# Mutating a minibinder against a DUF4920 domain-containing protein

The target is a DUF4920 domain-containing protein from Marinihelvus fidelis.

Target sequence: MGDVTRLSAPVESTAEYEVFGDAMTDKAPGLSVSEAVASLGDNGPESVRVTTTINKVCQKKGCFFIAQEGDTVVRVTFHDYAFFIPTDTAGKPVTLVGELVRTPISQAQADHYADDLGEAPEPIAGAFEYAIEASSVLIQR

Starting binder sequence: LREALRELREVLRELERADRNPGLEYEAWRAAERFNAVVRQNRRFFRRFRPELLRILKRFFEARNEEEYRRALRELIRIARELIRFAEQ

Here is the predicted structure of the unmutated complex.
């Protein structure tokens, strides 16, 4: 039994969902992760609305999460460290608004992220990752 | 603005308590989040401090060990004192 961390209060909370970060007045679904990545022309940044499922969450603070659709993996962080998500949100549907980039990643950074996820480090095959810096995140209950 | 100053003073006390006492990392994280929230809610007034605060927050929330955590916590305390002093003028 592990402890759940909820550093941030939601800005909107209902029986169906919680919103973190900026208010989300338009709650329409966005692109899938795969669609958003496919539409990225260069390295970005590109403003996106994405709907996906939270795969893994930073175990200590909820400071980022991983979304994965097939072979497409995106790391979602939160703008200016302005908010964090609950650490028990893996498996929940999420809609986010933010900026998507394709960015270099080092082995040291990948090792840091694995540690934050509670995972063993693995050698990285590529030299880049897809990342979204989210300003607003709606997590379904 | 008076509410912001009151909140910053509370944040500072919580950060200082965490610096004096081991095992209060969660309370320090919450205080830092509140600090960031106050500054974001008053971003025009605190504009000149935001770049340094964001760099400190990055080091604080991304600290990997006790030494990095303590160093960043003390930086956070220092900048909180600066903001309070600025707001009291």
């Amino acid at each position: 039994m592990g402890d759940v961390t909820r550093l941030s209060a939601p800005v909107e909370s209902t029986a169906e969902y919680e919103v973190f970060g900026d208010a989300m007045t338009d709650k329409a679904p966005g692109l899938s992760v795969s669609e958003a990545v496919a539409s990225l022309g260069d390295n970005g940044p590109e403003s996106v609305r994405v709907t996906t499922t939270i795969n893994k969450v930073c175990q200590k603070k909820g400071c980022f999460f991983i979304a994965q659709e097939g072979d497409t993996v995106v790391r979602v962080t939160f703008h200016d460290y302005a908010f964090f998500i609950p650490t028990d949100t893996a498996g929940k549907p999420v809609t986010l608004v933010g900026e998507l980039v394709r960015t270099p990643i080092s082995q040291a950074q990948a090792d840091h992220y694995a540690d934050d996820l509670g995972e063993a480090p693995e050698p990285i095959a590529g030299a880049f990752e897809y990342a979204i810096e989210a300003s607003s995140v709606l997590i379904q209950r | 603005l008076r509410e912001a100053l009151r909140e910053l003073r509370e944040v500072l006390r919580e950060l200082e308590r965490a610096d004096r006492n081991p095992g209060l990392e969660y309370e320090a994280w919450r205080a830092a989040e509140r600090f960031n929230a106050v500054v974001r809610q008053n971003r025009r007034f605190f504009r000149r401090f935001r770049p340094e605060l964001l760099r400190i927050l990055k080091r604080f929330f991304e600290a990997r060990n006790e030494e990095e955590y303590r160093r960043a916590l003390r930086e956070l305390i220092r900048i909180a004192r600066e903001l309070i002093r600025f707001a009291e003028q």

All structures and binding outcomes here are computed predictions, and none has been checked by experiment.

## Candidate 1: R to Y at position 50

Binder R50, in helix 3, forms a salt bridge with target D80. Replacing it with tyrosine is computed to be favorable, and this candidate becomes the running best.

Y50 both hydrogen-bonds to D80 and lies against it, while binder E33 gains contact with target S8. A rigid ring may present a hydrogen-bond donor more steadily than a flexible arginine does.

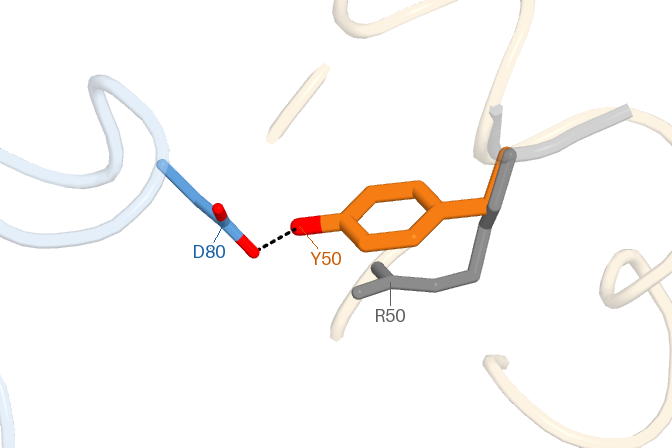
R to Y at position 50 beside target D80, with the old side chain gray, the new one orange and target residues blue. Dashes in these pictures mark polar contacts in a single prediction; the text follows the consensus of the predictions, so the two can differ.

## Candidate 2: L to R at position 54

Binder L54, one turn along helix 3, also rests against target D80. With arginine here, computed binding goes down, so leucine stays.

The complex has no reliable pose. Although arginine could pair with aspartate, this spot may suit a compact side chain better.

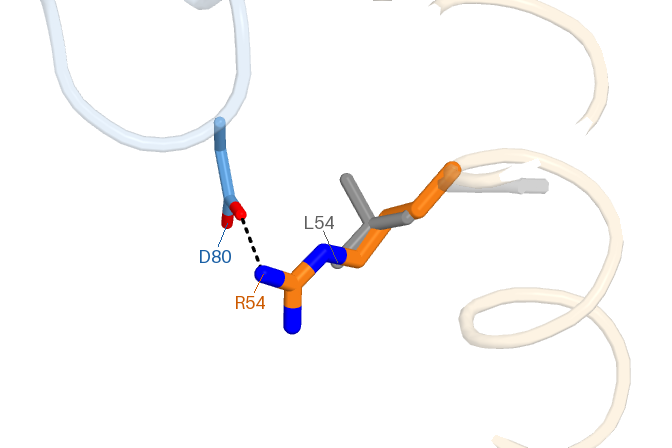
L to R at position 54, with target D80.

## Candidate 3: R to K at position 40, F to W at position 61

Binder R40, in helix 2, forms a salt bridge with target D80 and touches A82. Binder F61, in helix 3, contacts target K61, Y81 and F84, with a backbone hydrogen bond to that lysine. The pair of mutations is computed to be strongly unfavorable and is discarded.

The binder cannot be placed with confidence. Both mutations are chemically conservative, and this candidate alone cannot separate their effects.

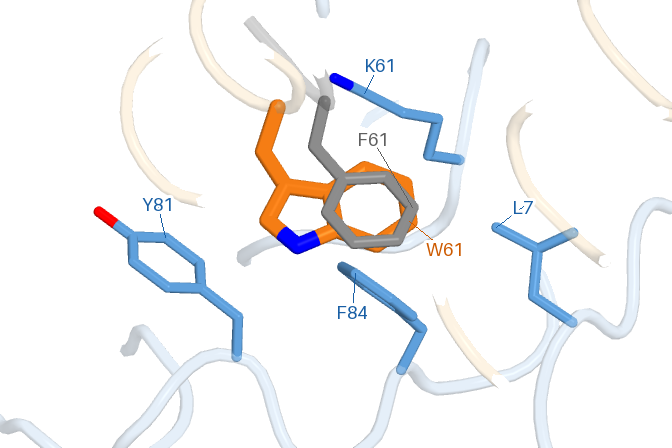
F to W at position 61, with target L7, K61, Y81 and F84.

## Candidate 4: N to K at position 36, Y to M at position 50

Binder N36, in helix 2, hydrogen-bonds to the backbone of target D80 and Y81, and binder Y50 also bonds to D80. Computed binding goes down sharply, leaving the running best unchanged.

No dependable pose emerges. Lysine probably cannot reproduce the short amide's geometry, and methionine lacks tyrosine's hydroxyl, so either could contribute.

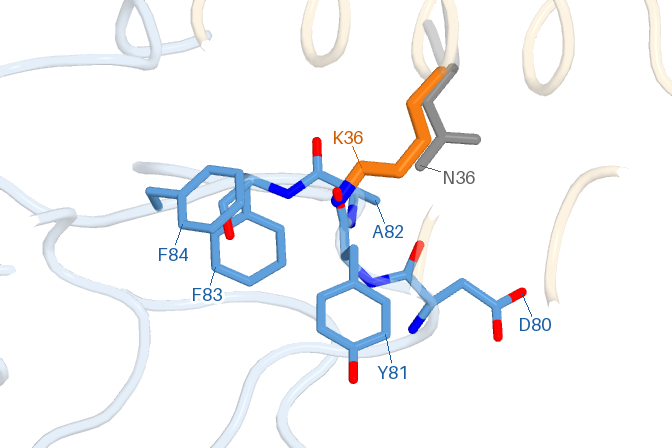
N to K at position 36, overlaid on the earlier pose, with target D80 through F84.

## Candidate 5: K to R at position 58

Binder K58, in helix 3, lies against target Y81. Arginine leaves computed binding about the same, and lysine is retained.

R58 still touches Y81, although binder E33 loses contact with target S8. Either long, positive side chain seems able to cover the ring.

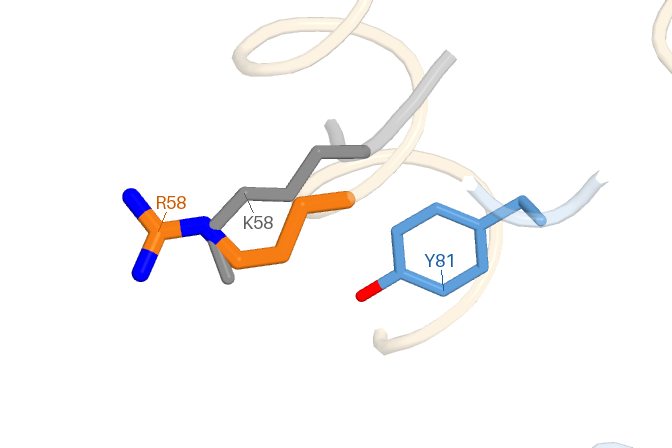
K to R at position 58, with target Y81.

## Candidate 6: Y to L at position 50

Binder Y50 meets target D80 through close contact and a hydrogen bond. Leucine is computed to be unfavorable and is not adopted.

L50 makes no lasting contact with the target. Hydrophobic bulk alone appears insufficient, and tyrosine's reach and hydroxyl probably matter.

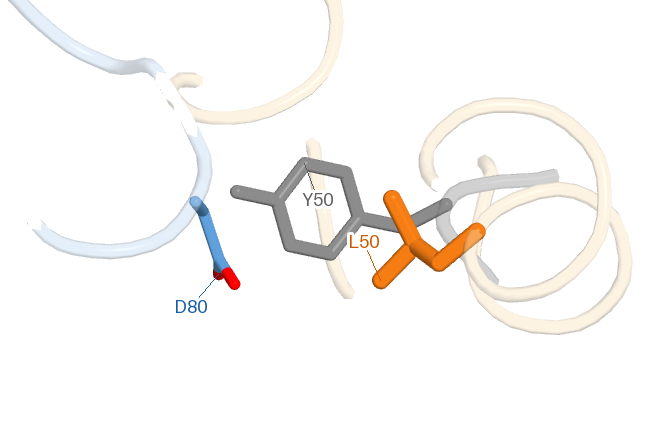
Y to L at position 50, with target D80.

## Candidate 7: Y to Q at position 26

Binder Y26, in helix 2, leans on target T5 and L7. Computed binding is essentially unchanged with glutamine, so the running best stands.

Q26 hydrogen-bonds to T5, and binder E33 loses contact with target S8. The new bond may offset the lost ring contacts, or this position may contribute little.

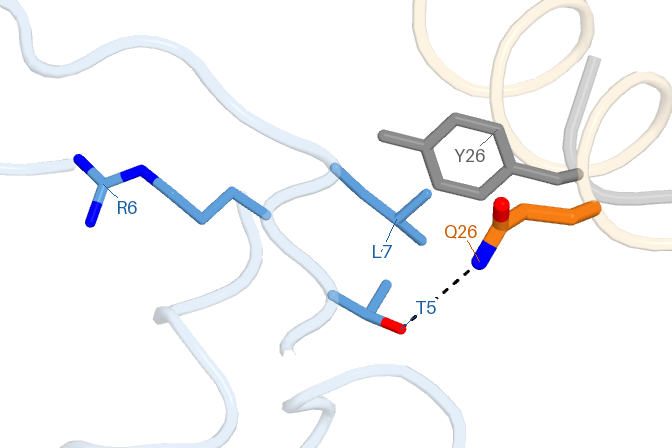
Y to Q at position 26, with target T5, R6 and L7.

## Candidate 8: R to D at position 40, R to H at position 64

Binder R40 pairs with target D80, while binder R64, in a loop, touches target H112. Together the mutations are computed to be highly unfavorable, and both arginines stay.

The predicted placement is uncertain. Repulsion between the new aspartate and D80 is plausible, but the histidine's share is unknown.

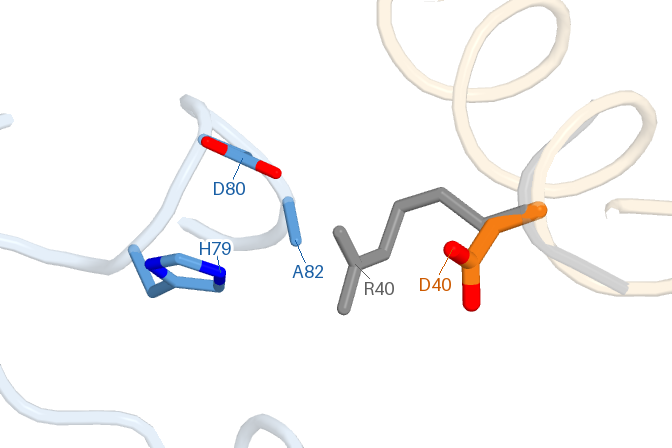
R to D at position 40, overlaid on the earlier pose, with target H79, D80 and A82.

## Candidate 9: R to Q at position 30, R to Y at position 40

Binder R30, in helix 2, only grazes target L7, whereas binder R40 supplies the salt bridge to target D80. Computed binding goes down, and neither mutation is kept.

Q30 brushes target R6 and L7, and Y40 lies against target H79, D80 and A82. The ring's contacts apparently fail to replace the charge pair, though the two mutations are confounded here.

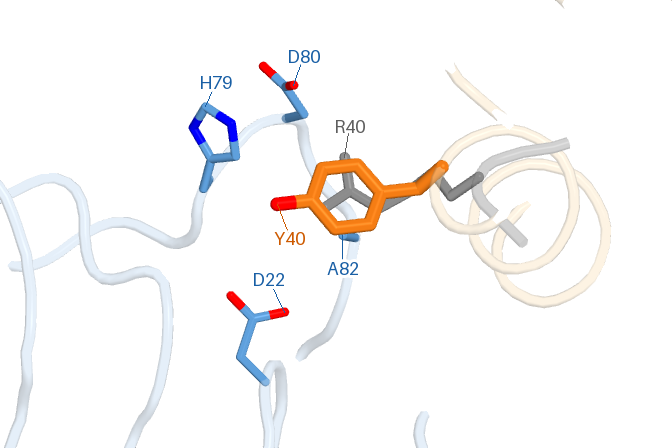
R to Y at position 40, with target D22, H79, D80 and A82.

## Candidate 10: F to W at position 61

Binder F61 sits against target K61, Y81 and F84. Tryptophan alone is computed to be roughly neutral, and phenylalanine remains.

W61 preserves those contacts and the backbone hydrogen bond, and also reaches target L7. The large loss in candidate 3 therefore probably comes from lysine at position 40, alone or in combination with tryptophan. Positive charge there may not be enough without arginine's reach and forked tip.

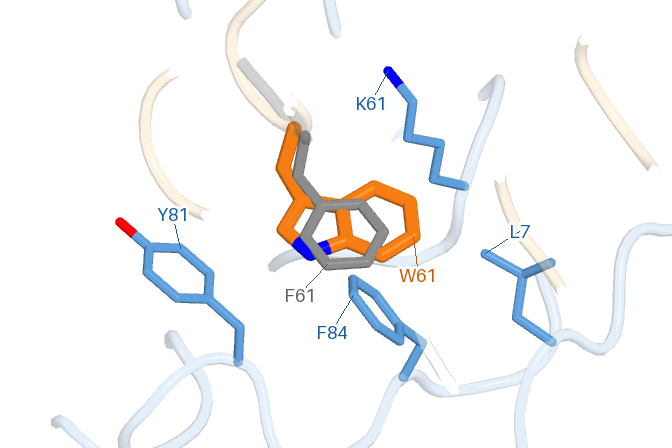
F to W at position 61, with target L7, K61, Y81 and F84.

## Candidate 11: W to T at position 29, N to H at position 36

Binder W29, in helix 2, contacts target L7 and K61, and binder N36 bonds to the target backbone at D80 and Y81. Computed binding goes down steeply, and the candidate is set aside.

There is no trustworthy pose to inspect. Threonine offers much less surface than tryptophan, and histidine may fit poorly against the backbone; either could be responsible.

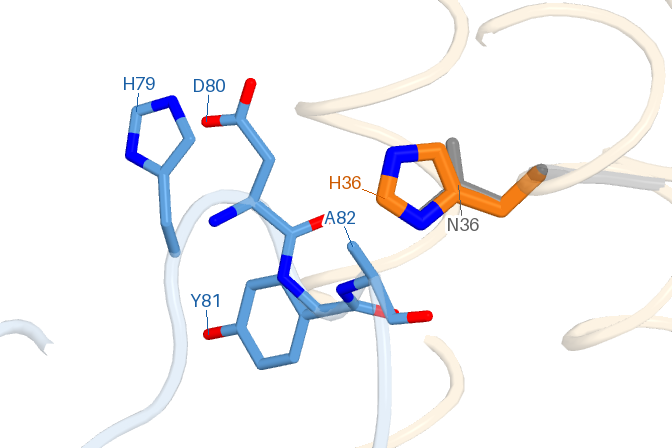
N to H at position 36, overlaid on the earlier pose, with target H79 through A82.

## Candidate 12: L to Y at position 54, F to I at position 61

Binder L54 touches target D80, and binder F61 meets target K61, Y81 and F84. This combination is computed to be very unfavorable and is dropped.

The prediction settles on no clear arrangement. Crowding at position 54, loss of the ring at position 61, or both might explain it.

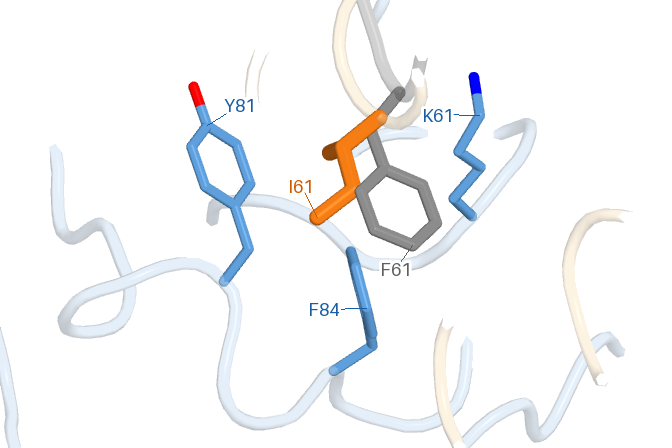
F to I at position 61, overlaid on the earlier pose, with target K61, Y81 and F84.

## Candidate 13: F to M at position 61

Methionine replaces the ring of binder F61, which contacts target K61, Y81 and F84. Computed binding goes down by a large margin, so F61 stays.

The binder's position is unresolved. Since tryptophan is tolerated while the methionine and isoleucine candidates fare poorly, this partly aromatic patch probably needs a flat ring.

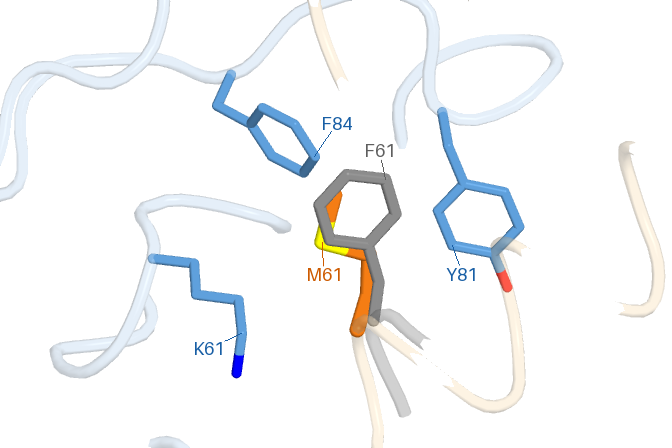
F to M at position 61, with target K61, Y81 and F84.

## Candidate 14: R to Q at position 30

Binder R30 makes only marginal contact with target L7. With glutamine, computed binding holds about level, and the running best keeps arginine.

Q30 touches L7 just as lightly. This points to tyrosine at position 40 as the likely source of the loss in candidate 9.

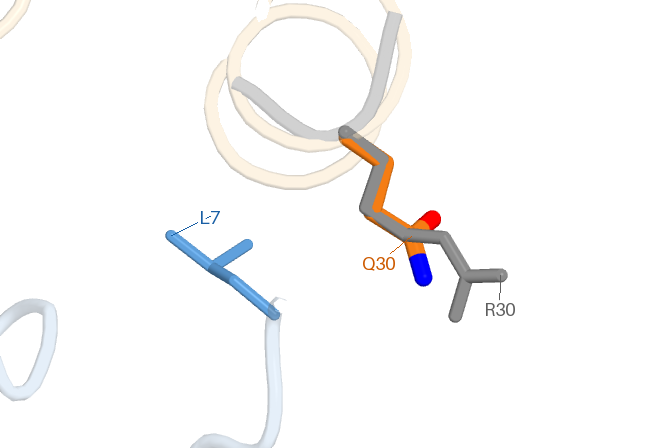
R to Q at position 30, with target L7.

## Candidate 15: W to Y at position 29, Y to H at position 50

Binder W29 rests on target L7 and K61, while binder Y50 hydrogen-bonds to target D80. The two smaller rings are computed to be unfavorable together and are not carried forward.

Y29 keeps both contacts, but H50 scarcely reaches D80, and binder E33 loses its hydrogen bond and contact with target S8. A weaker hold on D80 would fit the leucine result at position 50, although neither mutation is isolated.

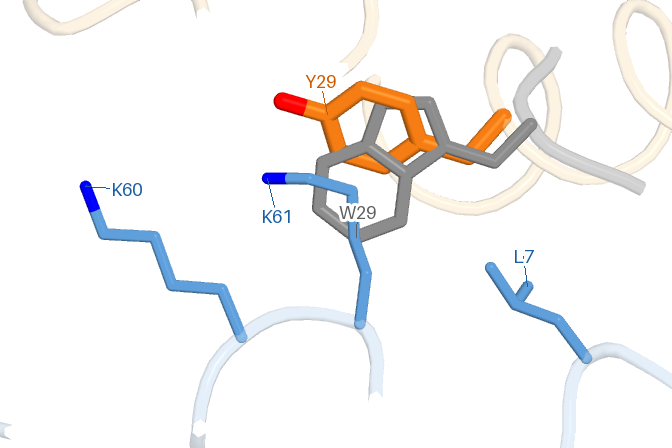
W to Y at position 29, with target L7, K60 and K61.

## Candidate 16: Y to I at position 26, E to L at position 33

Binder Y26 contacts target T5 and L7. Binder E33, also in helix 2, hydrogen-bonds to target S8 and lies against S8 and F84. Computed binding goes up greatly, making this the running best.

I26 only skims T5 and L7, while L33 nestles against target L7 and F84. Binder R30 now hydrogen-bonds to the backbone of target R6 and presses against L7. Replacing a charge with leucine between hydrophobic residues is a plausible source of the gain, but the credit belongs to the pair of mutations.

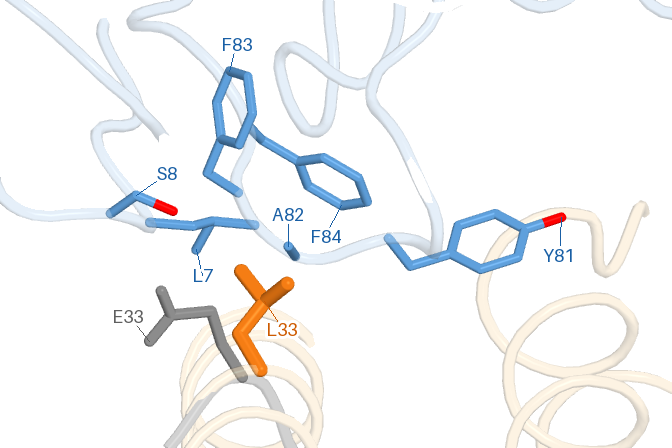
E to L at position 33, with target L7, S8 and Y81 through F84.

## What the target wants from a binder

Candidate 16 is the best overall, with computed binding far above the start and a confidently predicted interface. It carries Y to I at position 26, E to L at position 33 and R to Y at position 50.

Final binder sequence: LREALRELREVLRELERADRNPGLEIEAWRAALRFNAVVRQNRRFFRRFYPELLRILKRFFEARNEEEYRRALRELIRIARELIRFAEQ

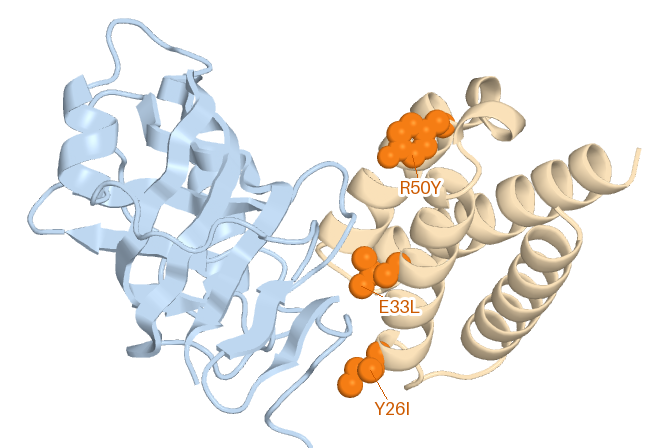
The final complex, with the target pale blue, the binder pale orange and side chains that differ from the start as orange spheres.

Around target D80, the predictions favor well-placed hydrogen-bond donors on the binder: R40 for the salt bridge, Y50 for its hydroxyl and N36 for the target backbone, with L54 alongside. Against target L7, K61, Y81 and F84, they favor nonpolar binder surface: F or W at position 61, a large ring such as W29, and L33 together with I26. Binder positions 26, 30 and 58 each tolerate a substitution, although R30 is varied only before it gains its backbone bond.

The predictions argue against replacing binder R40, even with lysine, shortening Y50, placing arginine at position 54 or removing the aromatic ring at position 61. They also favor keeping N36, with less certainty because it changes only alongside other mutations.